# Reading a nanobody's interface with a carrier domain, trial by trial

The target is a carrier domain-containing protein from Streptomycetaceae, and the sequence used here may be just one domain of it. The site combines helical surface with neighbouring loops, including a proline-rich stretch near the amino terminus.

Target sequence: MAELTEPGEPPRPSRPAAPRGPAASAGPGDPGALTGLVADVLRTPVEEVTEETGPATTSAWTSLRHVQIVSRVEQVYGIRFTGREARGCRTVGALRAALAGKLGAP

The binder is a nanobody of 117 residues.

Starting sequence: QVQLQESGGGLVQPGGSLRLSCAASGSISSFYEIGWYRQAPGKQRELVAAIVIDFGTGYADSVKGRFTISRDNAKNTVYLQMNSLKPEDTAVYYCTARNVETGRDYWGQGTQVTVSS

Predicted structure:
Amino acid sequence: MAELTEPGEPPRPSRPAAPRGPAASAGPGDPGALTGLVADVLRTPVEEVTEETGPATTSAWTSLRHVQIVSRVEQVYGIRFTGREARGCRTVGALRAALAGKLGAP
Amino acid sequence: QVQLQESGGGLVQPGGSLRLSCAASGSISSFYEIGWYRQAPGKQRELVAAIVIDFGTGYADSVKGRFTISRDNAKNTVYLQMNSLKPEDTAVYYCTARNVETGRDYWGQGTQVTVSS
């Protein structure tokens, strides 16, 4: 398992929840995977999650849920956002764009 | 390099209170996210409280109303005030922080909280 910690630091950071669900089918090329991931963390029906969903459009997207969404995306897709990137993910659409940039980044 | 050191854990009876402290070796104002996770034996770590720039504070449902996260930037210290403690709050509690520029996570070594009669 790849560690993202610095040399001499404690073991890998805690994940909010293992991605192990009944169907751990999230993948980089599945557009619905991100929507489902966000819906799961927000405890919101998936059909209510849109590209405009974020703290400004739903009270479910609290600061704690934001941390959980970012962390789960990082875990599921094997990437790491900077703090600036995470701050900019104020909608599902922004999150999707940031993720795409990380997956295709040079 | 930043180091985080938790303190304030211990044994307490149900209904009691504890205040956890997390001292940082560097300025905590450079962190996007500061938080507390806990891990009970045989369970996965769970985020219980966080302070996030531009998003504010947040709490897990299981601790809302009982726990309060705060910070003192001048002392480079983060606190978790835990009131009305229950046996299910028994866990190792970890302080965490995420750097604004790199996204790097820093973790303390943990402090044990045991709630038992």
């Amino acid at each position: 398992m790849a560690e993202l910690t610095e040399p001499g630091e404690p073991p890998r950071p805690s994940r909010p929840a293992a991605p192990r669900g009944p169907a751990a089918s999230a993948g980089p090329g599945d557009p619905g995977a991100l929507t489902g991931l966000v819906a799961d963390v927000l405890r919101t029906p998936v059909e209510e999650v849109t590209e405009e969903t974020g703290p400004a459009t739903t009270s479910a997207w609290t600061s704690l849920r934001h941390v959980q969404i970012v962390s789960r995306v990082e875990q599921v897709y094997g990437i790491r956002f900077t703090g600036r990137e995470a701050r900019g993910c104020r909608t599902v659409g922004a999150l999707r764009a940031a993720l795409a940039g990380k997956l295709g980044a040079p | 390099q930043v180091q985080l050191q938790e303190s304030g854990g211990g044994l307490v009876q149900p209904g009691g209170s504890l205040r956890l402290s997390c001292a940082a070796s560097g300025s905590i104002s450079s962190f996007y996210e500061i938080g507390w996770y806990r891990q009970a034996p045989g369970k996965q770590r769970e985020l219980v409280a966080a302070i996030v720039i531009d998003f504010g504070t947040g709490y897990a449902d299981s601790v809302k109303g009982r726990f309060t996260i705060s910070r003192d930037n001048a002392k480079n210290t983060v606190y978790l005030q835990m009131n009305s403690l229950k046996p299910e709050d028994t866990a190792v509690y970890y302080c965490t922080a995420r750097n604004v520029e790199t996204g790097r996570d820093y973790w303390g070594q943990g402090t044990q909280v045991t709630v038992s009669s």

Residues are numbered sequentially along each chain, not by an antibody scheme. None of these binders has been made or tested, so every structure and outcome is a prediction.

At the start, the binder's CDR2 loop lies around target Ser63 and His66, while CDR3 runs along target Arg80 to Arg84. A script chooses the mutations, all in the binder, and each trial is built on and compared with the incumbent, the best design so far.

## Trial 1

How do p.Ile53Val, p.Val100Glu and p.Glu101Asp alter the way the binder recognises the target? Predicted recognition improves, and all three are carried forward.

In CDR3, Val100 offers only backbone hydrogen bonds to target Gly83 and Arg84. Glu100 keeps these, packs against Arg84 and adds salt bridges to both Arg84 and Arg87. Asp101 preserves the bridge to target Arg84, and Val53 in CDR2 still rests on target Arg87. Elsewhere, binder Asp54 gains a bridge to target Arg90, and binder Asn99 a backbone bond to target Gly83. An extra acid among arginines is a plausible explanation, though the three mutations arrive together.

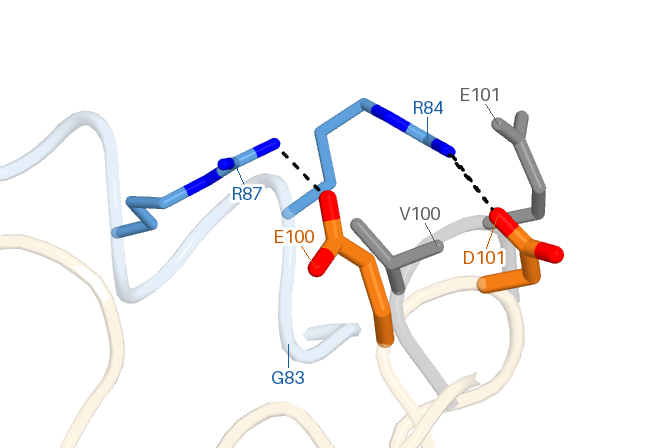
Mutations p.Val100Glu and p.Glu101Asp beside target Gly83, Arg84 and Arg87, with old side chains gray, new ones orange and target residues blue. Each close-up shows one of several predicted models, with close polar atoms joined by dashes; the description keeps to bonds found in a majority of the models.

## Trial 2

Will the target be bound less tightly after p.Arg98Lys? No, about equally tightly in the prediction, so the incumbent stays.

Arg98 in CDR3 forms a salt bridge with target Glu74 and a hydrogen bond to the backbone of target Phe81. Lysine does both. It avoids the close approach to positive target Arg15 and Arg80, but binder Asp105 loses its bridge to Arg15 and nears negative target Glu74. These effects may cancel.

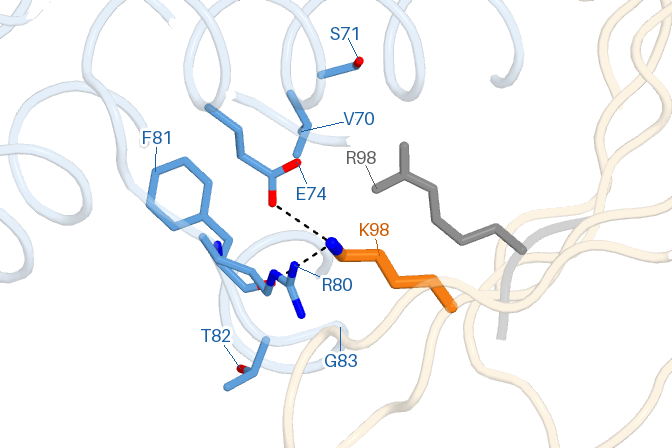
Mutation p.Arg98Lys with target Glu74, Arg80 and Phe81.

## Trial 3

Do p.Arg98Gly, p.Asp101Asn and p.Gly103Asp give this binder better affinity than the incumbent has? No, its predicted affinity is poorer.

Gly98 has no side chain to reach target Glu74 or Phe81, and neutral Asn101 trades the salt bridge with target Arg84 for a hydrogen bond. Asp103 packs against target Arg80, which glycine only grazes. Losing two charge pairs probably outweighs that gain, though no single mutation can be blamed.

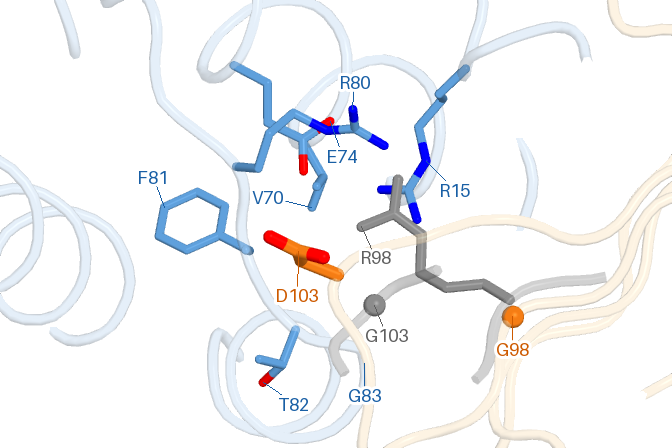
Mutations p.Arg98Gly and p.Gly103Asp with target Arg15, Glu74, Arg80 and Phe81.

## Trial 4

How do p.Val53Phe, p.Ala97Ile and p.Asp105Gly alter recognition? Predicted recognition is essentially unchanged, and none is kept.

Phe53 lies against target Arg87, as valine does, and Ile97 in CDR3 makes no lasting contact where alanine brushes target Arg15. Gly105 gives up salt bridges to target Arg15 and Arg80. New packing, of binder Phe55 on target Trp61 and Thr62 and binder Tyr94 on target Pro10, may compensate. Asp105's bridges appear dispensable, at least in this combination.

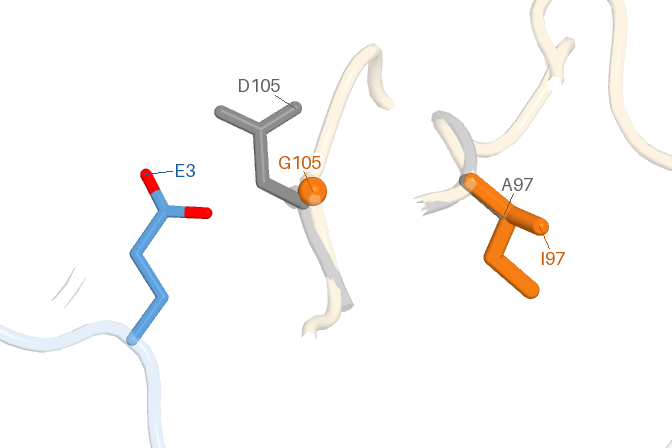
Mutations p.Asp105Gly and p.Ala97Ile with target Glu3, the old binder laid onto the new pose.

## Trial 5

Will the target be bound less tightly after p.Asp101Glu? No, modelled binding is about as tight, and Asp101 stays.

The longer acid only skims target Thr82 and Arg84, losing its salt bridge to the latter. Because this reverses one mutation from trial 1 at no clear cost, that earlier gain probably comes from the other two, singly or together.

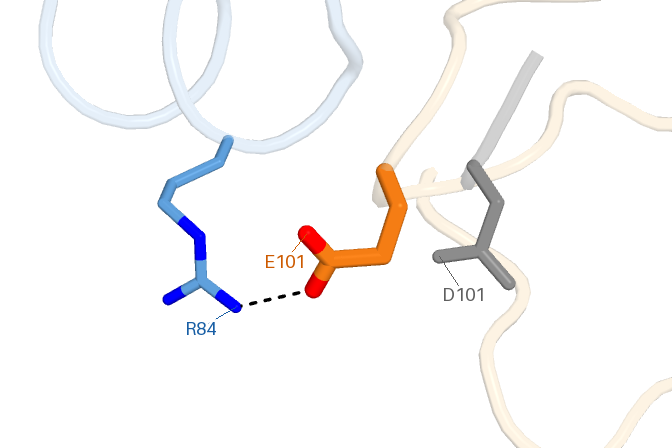
Mutation p.Asp101Glu beside target Arg84.

## Trial 6

Do p.Arg98Tyr, p.Arg104Gln and p.Asp105Thr give better affinity than the incumbent has? No, predicted affinity is far poorer.

In the incumbent, these CDR3 residues all form salt bridges: Arg98 with target Glu74, Arg104 with target Glu6 and Glu9, and Asp105 with target Arg15 and Arg80. The variant has no reliable placement on the target, so its contacts cannot be read. Removing all three charges at once may leave the loop too few anchors.

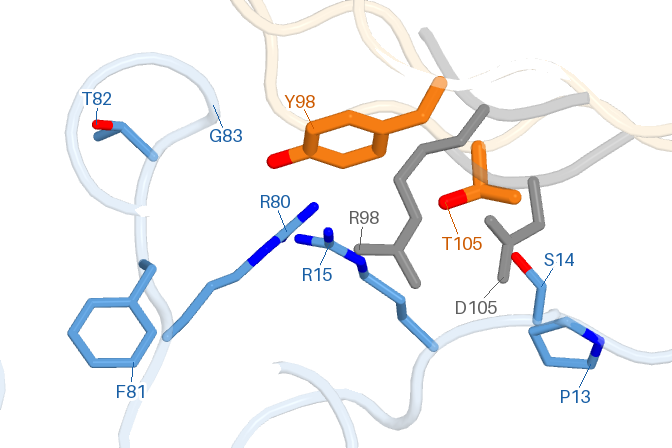
Mutations p.Arg98Tyr and p.Asp105Thr with target Arg15, Arg80 and Phe81.

## Trial 7

How does p.Arg98Ser alter recognition? Predicted recognition worsens.

Short, neutral serine reaches neither target Glu74 nor the Phe81 backbone, and merely brushes target Arg15. Since lysine is tolerated, the position seems to need reach, positive charge or both.

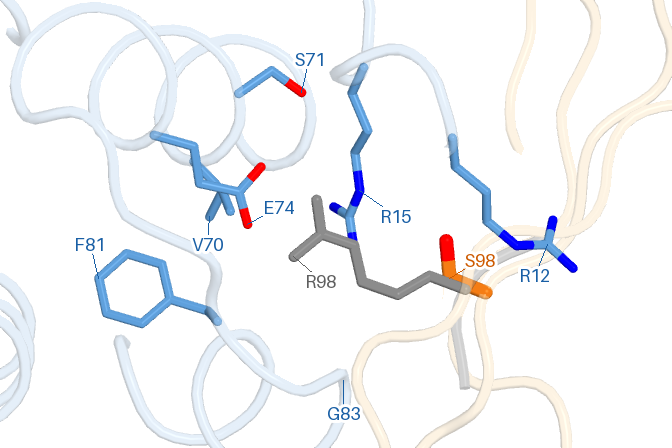
Mutation p.Arg98Ser with target Arg15, Glu74 and Phe81.

## Trial 8

Will the target be bound less tightly after p.Tyr32Phe, p.Ala50Lys and p.Phe55Leu? Yes, far less tightly according to the prediction.

Phe32 in CDR1 lacks the hydroxyl with which tyrosine can bond to target His66. In CDR2, Lys50 puts a long, charged chain where alanine sits just off target Ser63 and Val67, and Leu55 removes a ring that packs against target Pro55, Ser63, His66 and Arg87. Crowding or lost packing could be responsible, but no dependable binding arrangement emerges to distinguish them.

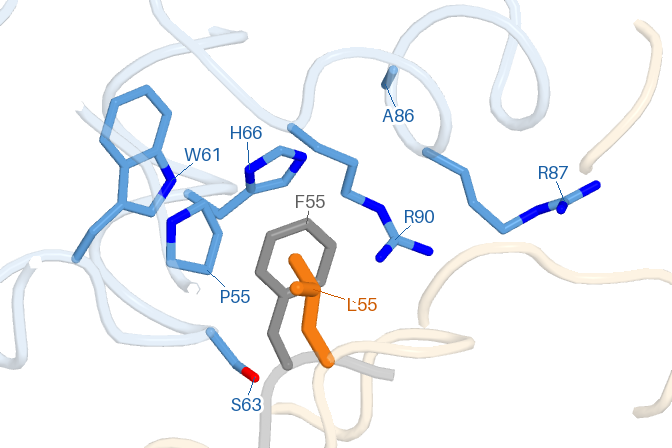
Mutation p.Phe55Leu with target Pro55, Ser63, His66 and Arg87.

## Trial 9

Does p.Tyr59Leu give better affinity than the incumbent has? No, computed affinity is about equal, so Tyr59 remains.

Either residue at this CDR2 position makes only glancing contact with target Leu64, which may explain the tolerance. Nearby, binder Thr57 and Gly58 lose backbone hydrogen bonds to target Ser63, while binder Phe55 gains one.

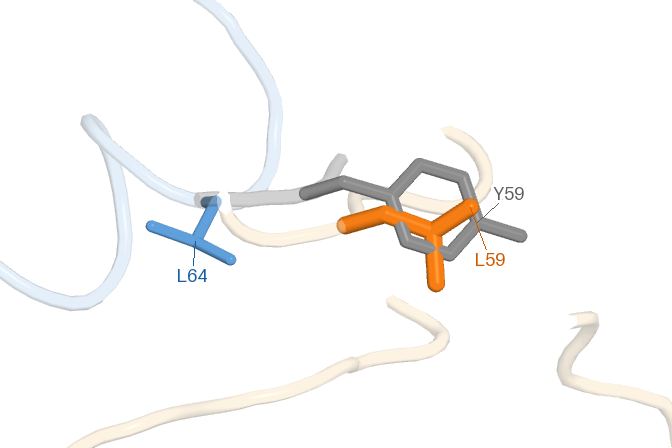
Mutation p.Tyr59Leu beside target Leu64.

## Trial 10

How does p.Arg98Tyr on its own alter recognition? Predicted recognition worsens.

Tyrosine packs against target Arg15, Arg80 and Gly83 and still bonds to the Phe81 backbone. However, it offers target Glu74 only a hydrogen bond, and binder Asp105 loses its bridge to Arg15. Lysine loses that same bridge without harm, so the missing positive charge is the likelier cause. The drop is smaller than in trial 6, suggesting that the other mutations there contribute.

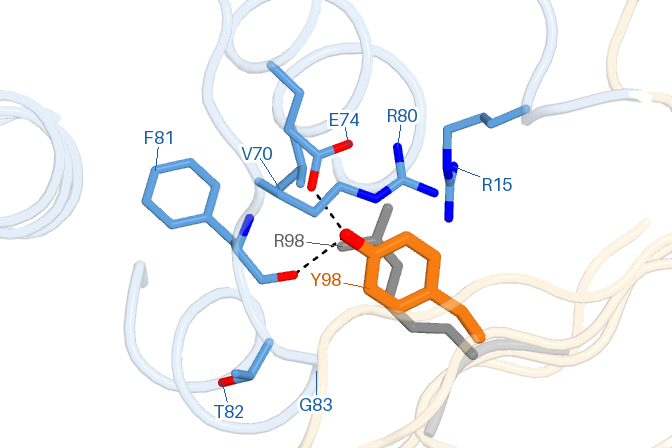
Mutation p.Arg98Tyr with target Arg15, Glu74, Arg80, Phe81 and Gly83.

## Trial 11

Will the target be bound less tightly after p.Val52Ile? No, it is predicted to be bound more tightly, and Ile52 joins the incumbent.

Val52 in CDR2 packs only against target Ser63. With one more carbon, isoleucine also reaches target His66 and Arg87. Binder Ala50 now packs on target Ser63 and binder Phe55 on target Trp61, while binder Thr57 bonds to Ser63 backbone to backbone. The snugger CDR2 fit apparently outweighs binder Tyr32 losing its contacts with target His66, Gly83 and Ala86.

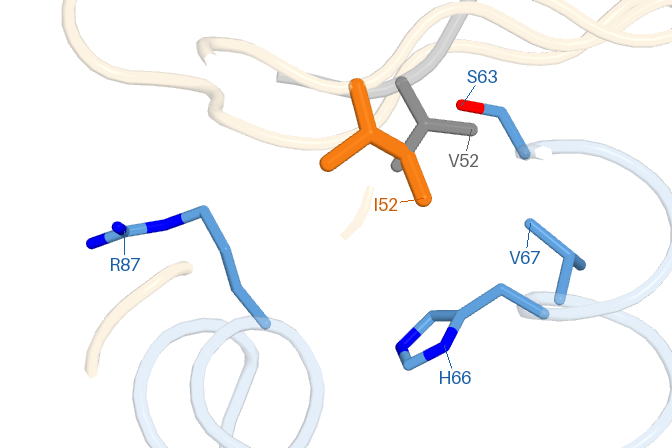
Mutation p.Val52Ile with target Ser63, His66, Val67 and Arg87.

## Trial 12

Do p.Ile52Leu, p.Asn99Thr and p.Thr102Tyr give better affinity than the incumbent has? No, modelled affinity is poorer.

Leu52 keeps target Ser63 and His66 but exchanges Arg87 for Val67, and the contacts of binder Ala50 and Thr57 gained in trial 11 disappear. In CDR3, Thr99 retains the backbone bond to target Gly83, while position 102 stays peripheral. Leucine branches farther from the backbone than isoleucine and may fit less well, although the other mutations could contribute.

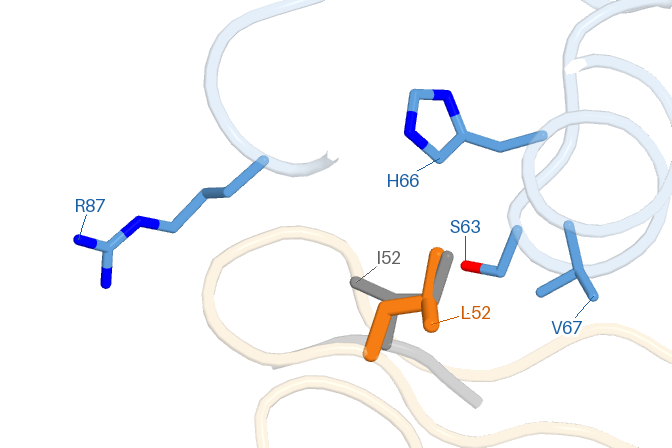
Mutation p.Ile52Leu with target Ser63, His66, Val67 and Arg87.

## Trial 13

How does p.Asp101Glu alter recognition now that Ile52 is present? Predicted recognition is much the same, and Asp101 stays.

This time both acids form a salt bridge with target Arg84. Taken with trial 5, this suggests that the acid's length matters little here.

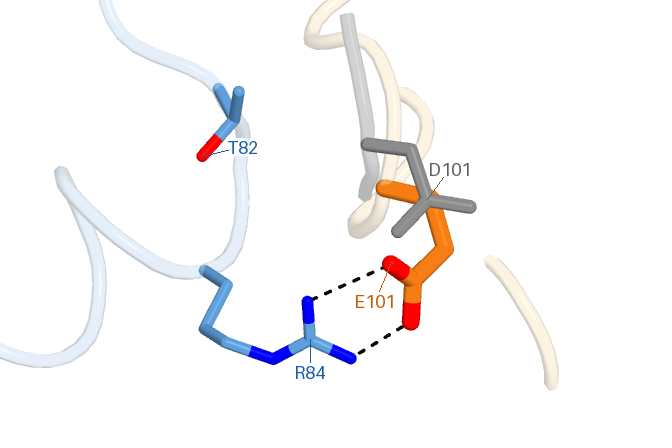
Mutation p.Asp101Glu with target Thr82 and Arg84.

## Trial 14

Will the target be bound less tightly after p.Asp54Thr, p.Gly58His and p.Tyr106Phe? Yes, the prediction is for far weaker binding.

In the incumbent's CDR2, Asp54 makes a backbone hydrogen bond with target Arg90, and Gly58 lies just off target Thr62, Ser63 and Leu64. Tyr106 in CDR3 has no regular contact. Histidine might crowd the space beside glycine, or threonine might disturb the loop, but the variant cannot be placed with confidence and the cause remains open.

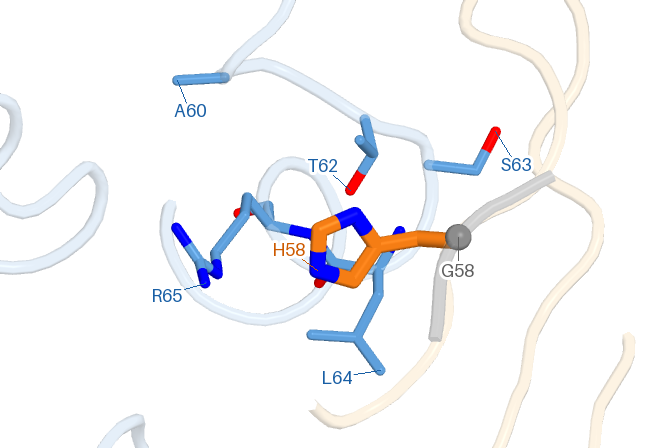
Mutation p.Gly58His with target Thr62, Ser63 and Leu64, the variant laid onto the earlier design's pose.

## Trial 15

Does p.Glu33Arg give better affinity than the incumbent has? No, poorer affinity is predicted.

Glu33 in CDR1 forms a salt bridge with target Arg15 and packs against target Val67. Arginine retains only the packing. The binder shifts, and its Ile52 loses hold of target His66 and Arg87. Reversing the charge beside a target arginine probably turns attraction into repulsion.

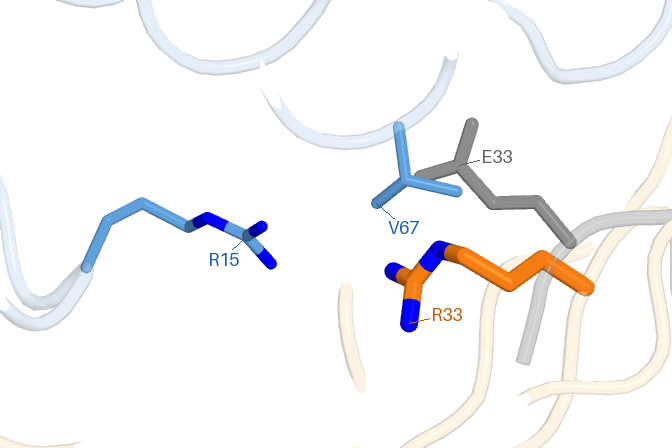
Mutation p.Glu33Arg with target Arg15 and Val67.

## Trial 16

How does p.Ala97Glu alter recognition? Predicted recognition improves, and the mutation is kept.

Glutamate, like alanine, makes only faint contact with target Arg15, so the contacts do not explain the gain. Longer-range attraction to this arginine-rich surface is one possibility.

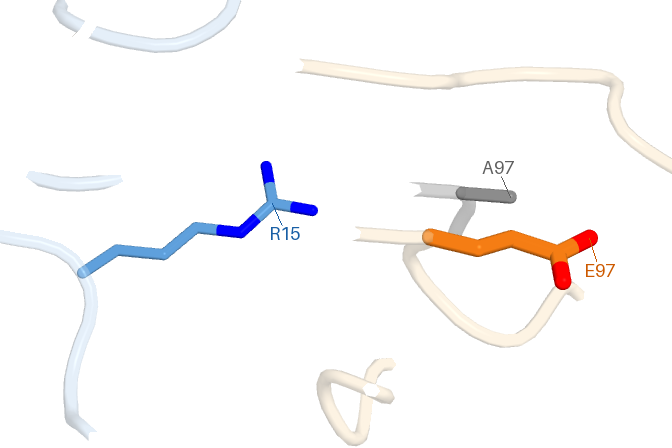
Mutation p.Ala97Glu beside target Arg15.

## The best design and what the predictions favor

The best design carries p.Val52Ile, p.Ile53Val, p.Ala97Glu, p.Val100Glu and p.Glu101Asp. Its predicted binding is far better than the starting design's, and its interface is modelled with confidence.

Final sequence: QVQLQESGGGLVQPGGSLRLSCAASGSISSFYEIGWYRQAPGKQRELVAAIIVDFGTGYADSVKGRFTISRDNAKNTVYLQMNSLKPEDTAVYYCTERNEDTGRDYWGQGTQVTVSS

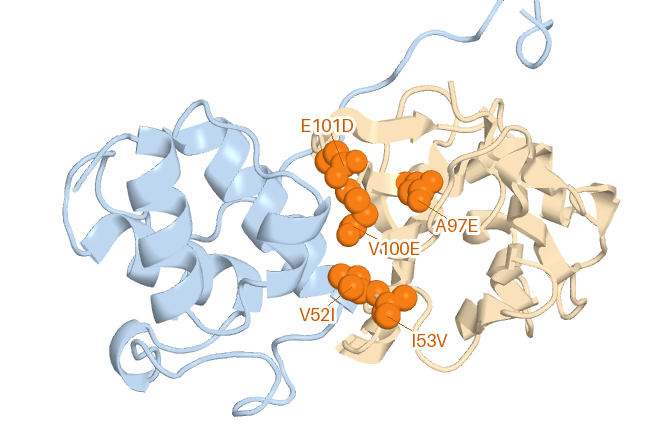
The final complex, with the target pale blue, the binder pale orange and side chains that differ from the start as orange spheres.

The predictions favor acids facing the target's arginines: binder Glu33 and Glu97 near Arg15, Glu100 by Arg84 and Arg87, and either acid at 101 by Arg84. Binder position 98 is the exception, where arginine or lysine pairs with target Glu74.

Around target Ser63 and His66, the predictions favor close hydrophobic packing, particularly isoleucine at binder position 52. Small residues at binder positions 50 and 58, Asp54 and aromatic Phe55 are prudent to keep, although they are changed only in combinations. Positions 53 and 59 appear more forgiving.

The changes to avoid, on these predictions, are a neutral residue at 98, a positive one at 33, and stripping several charges from CDR3 at once.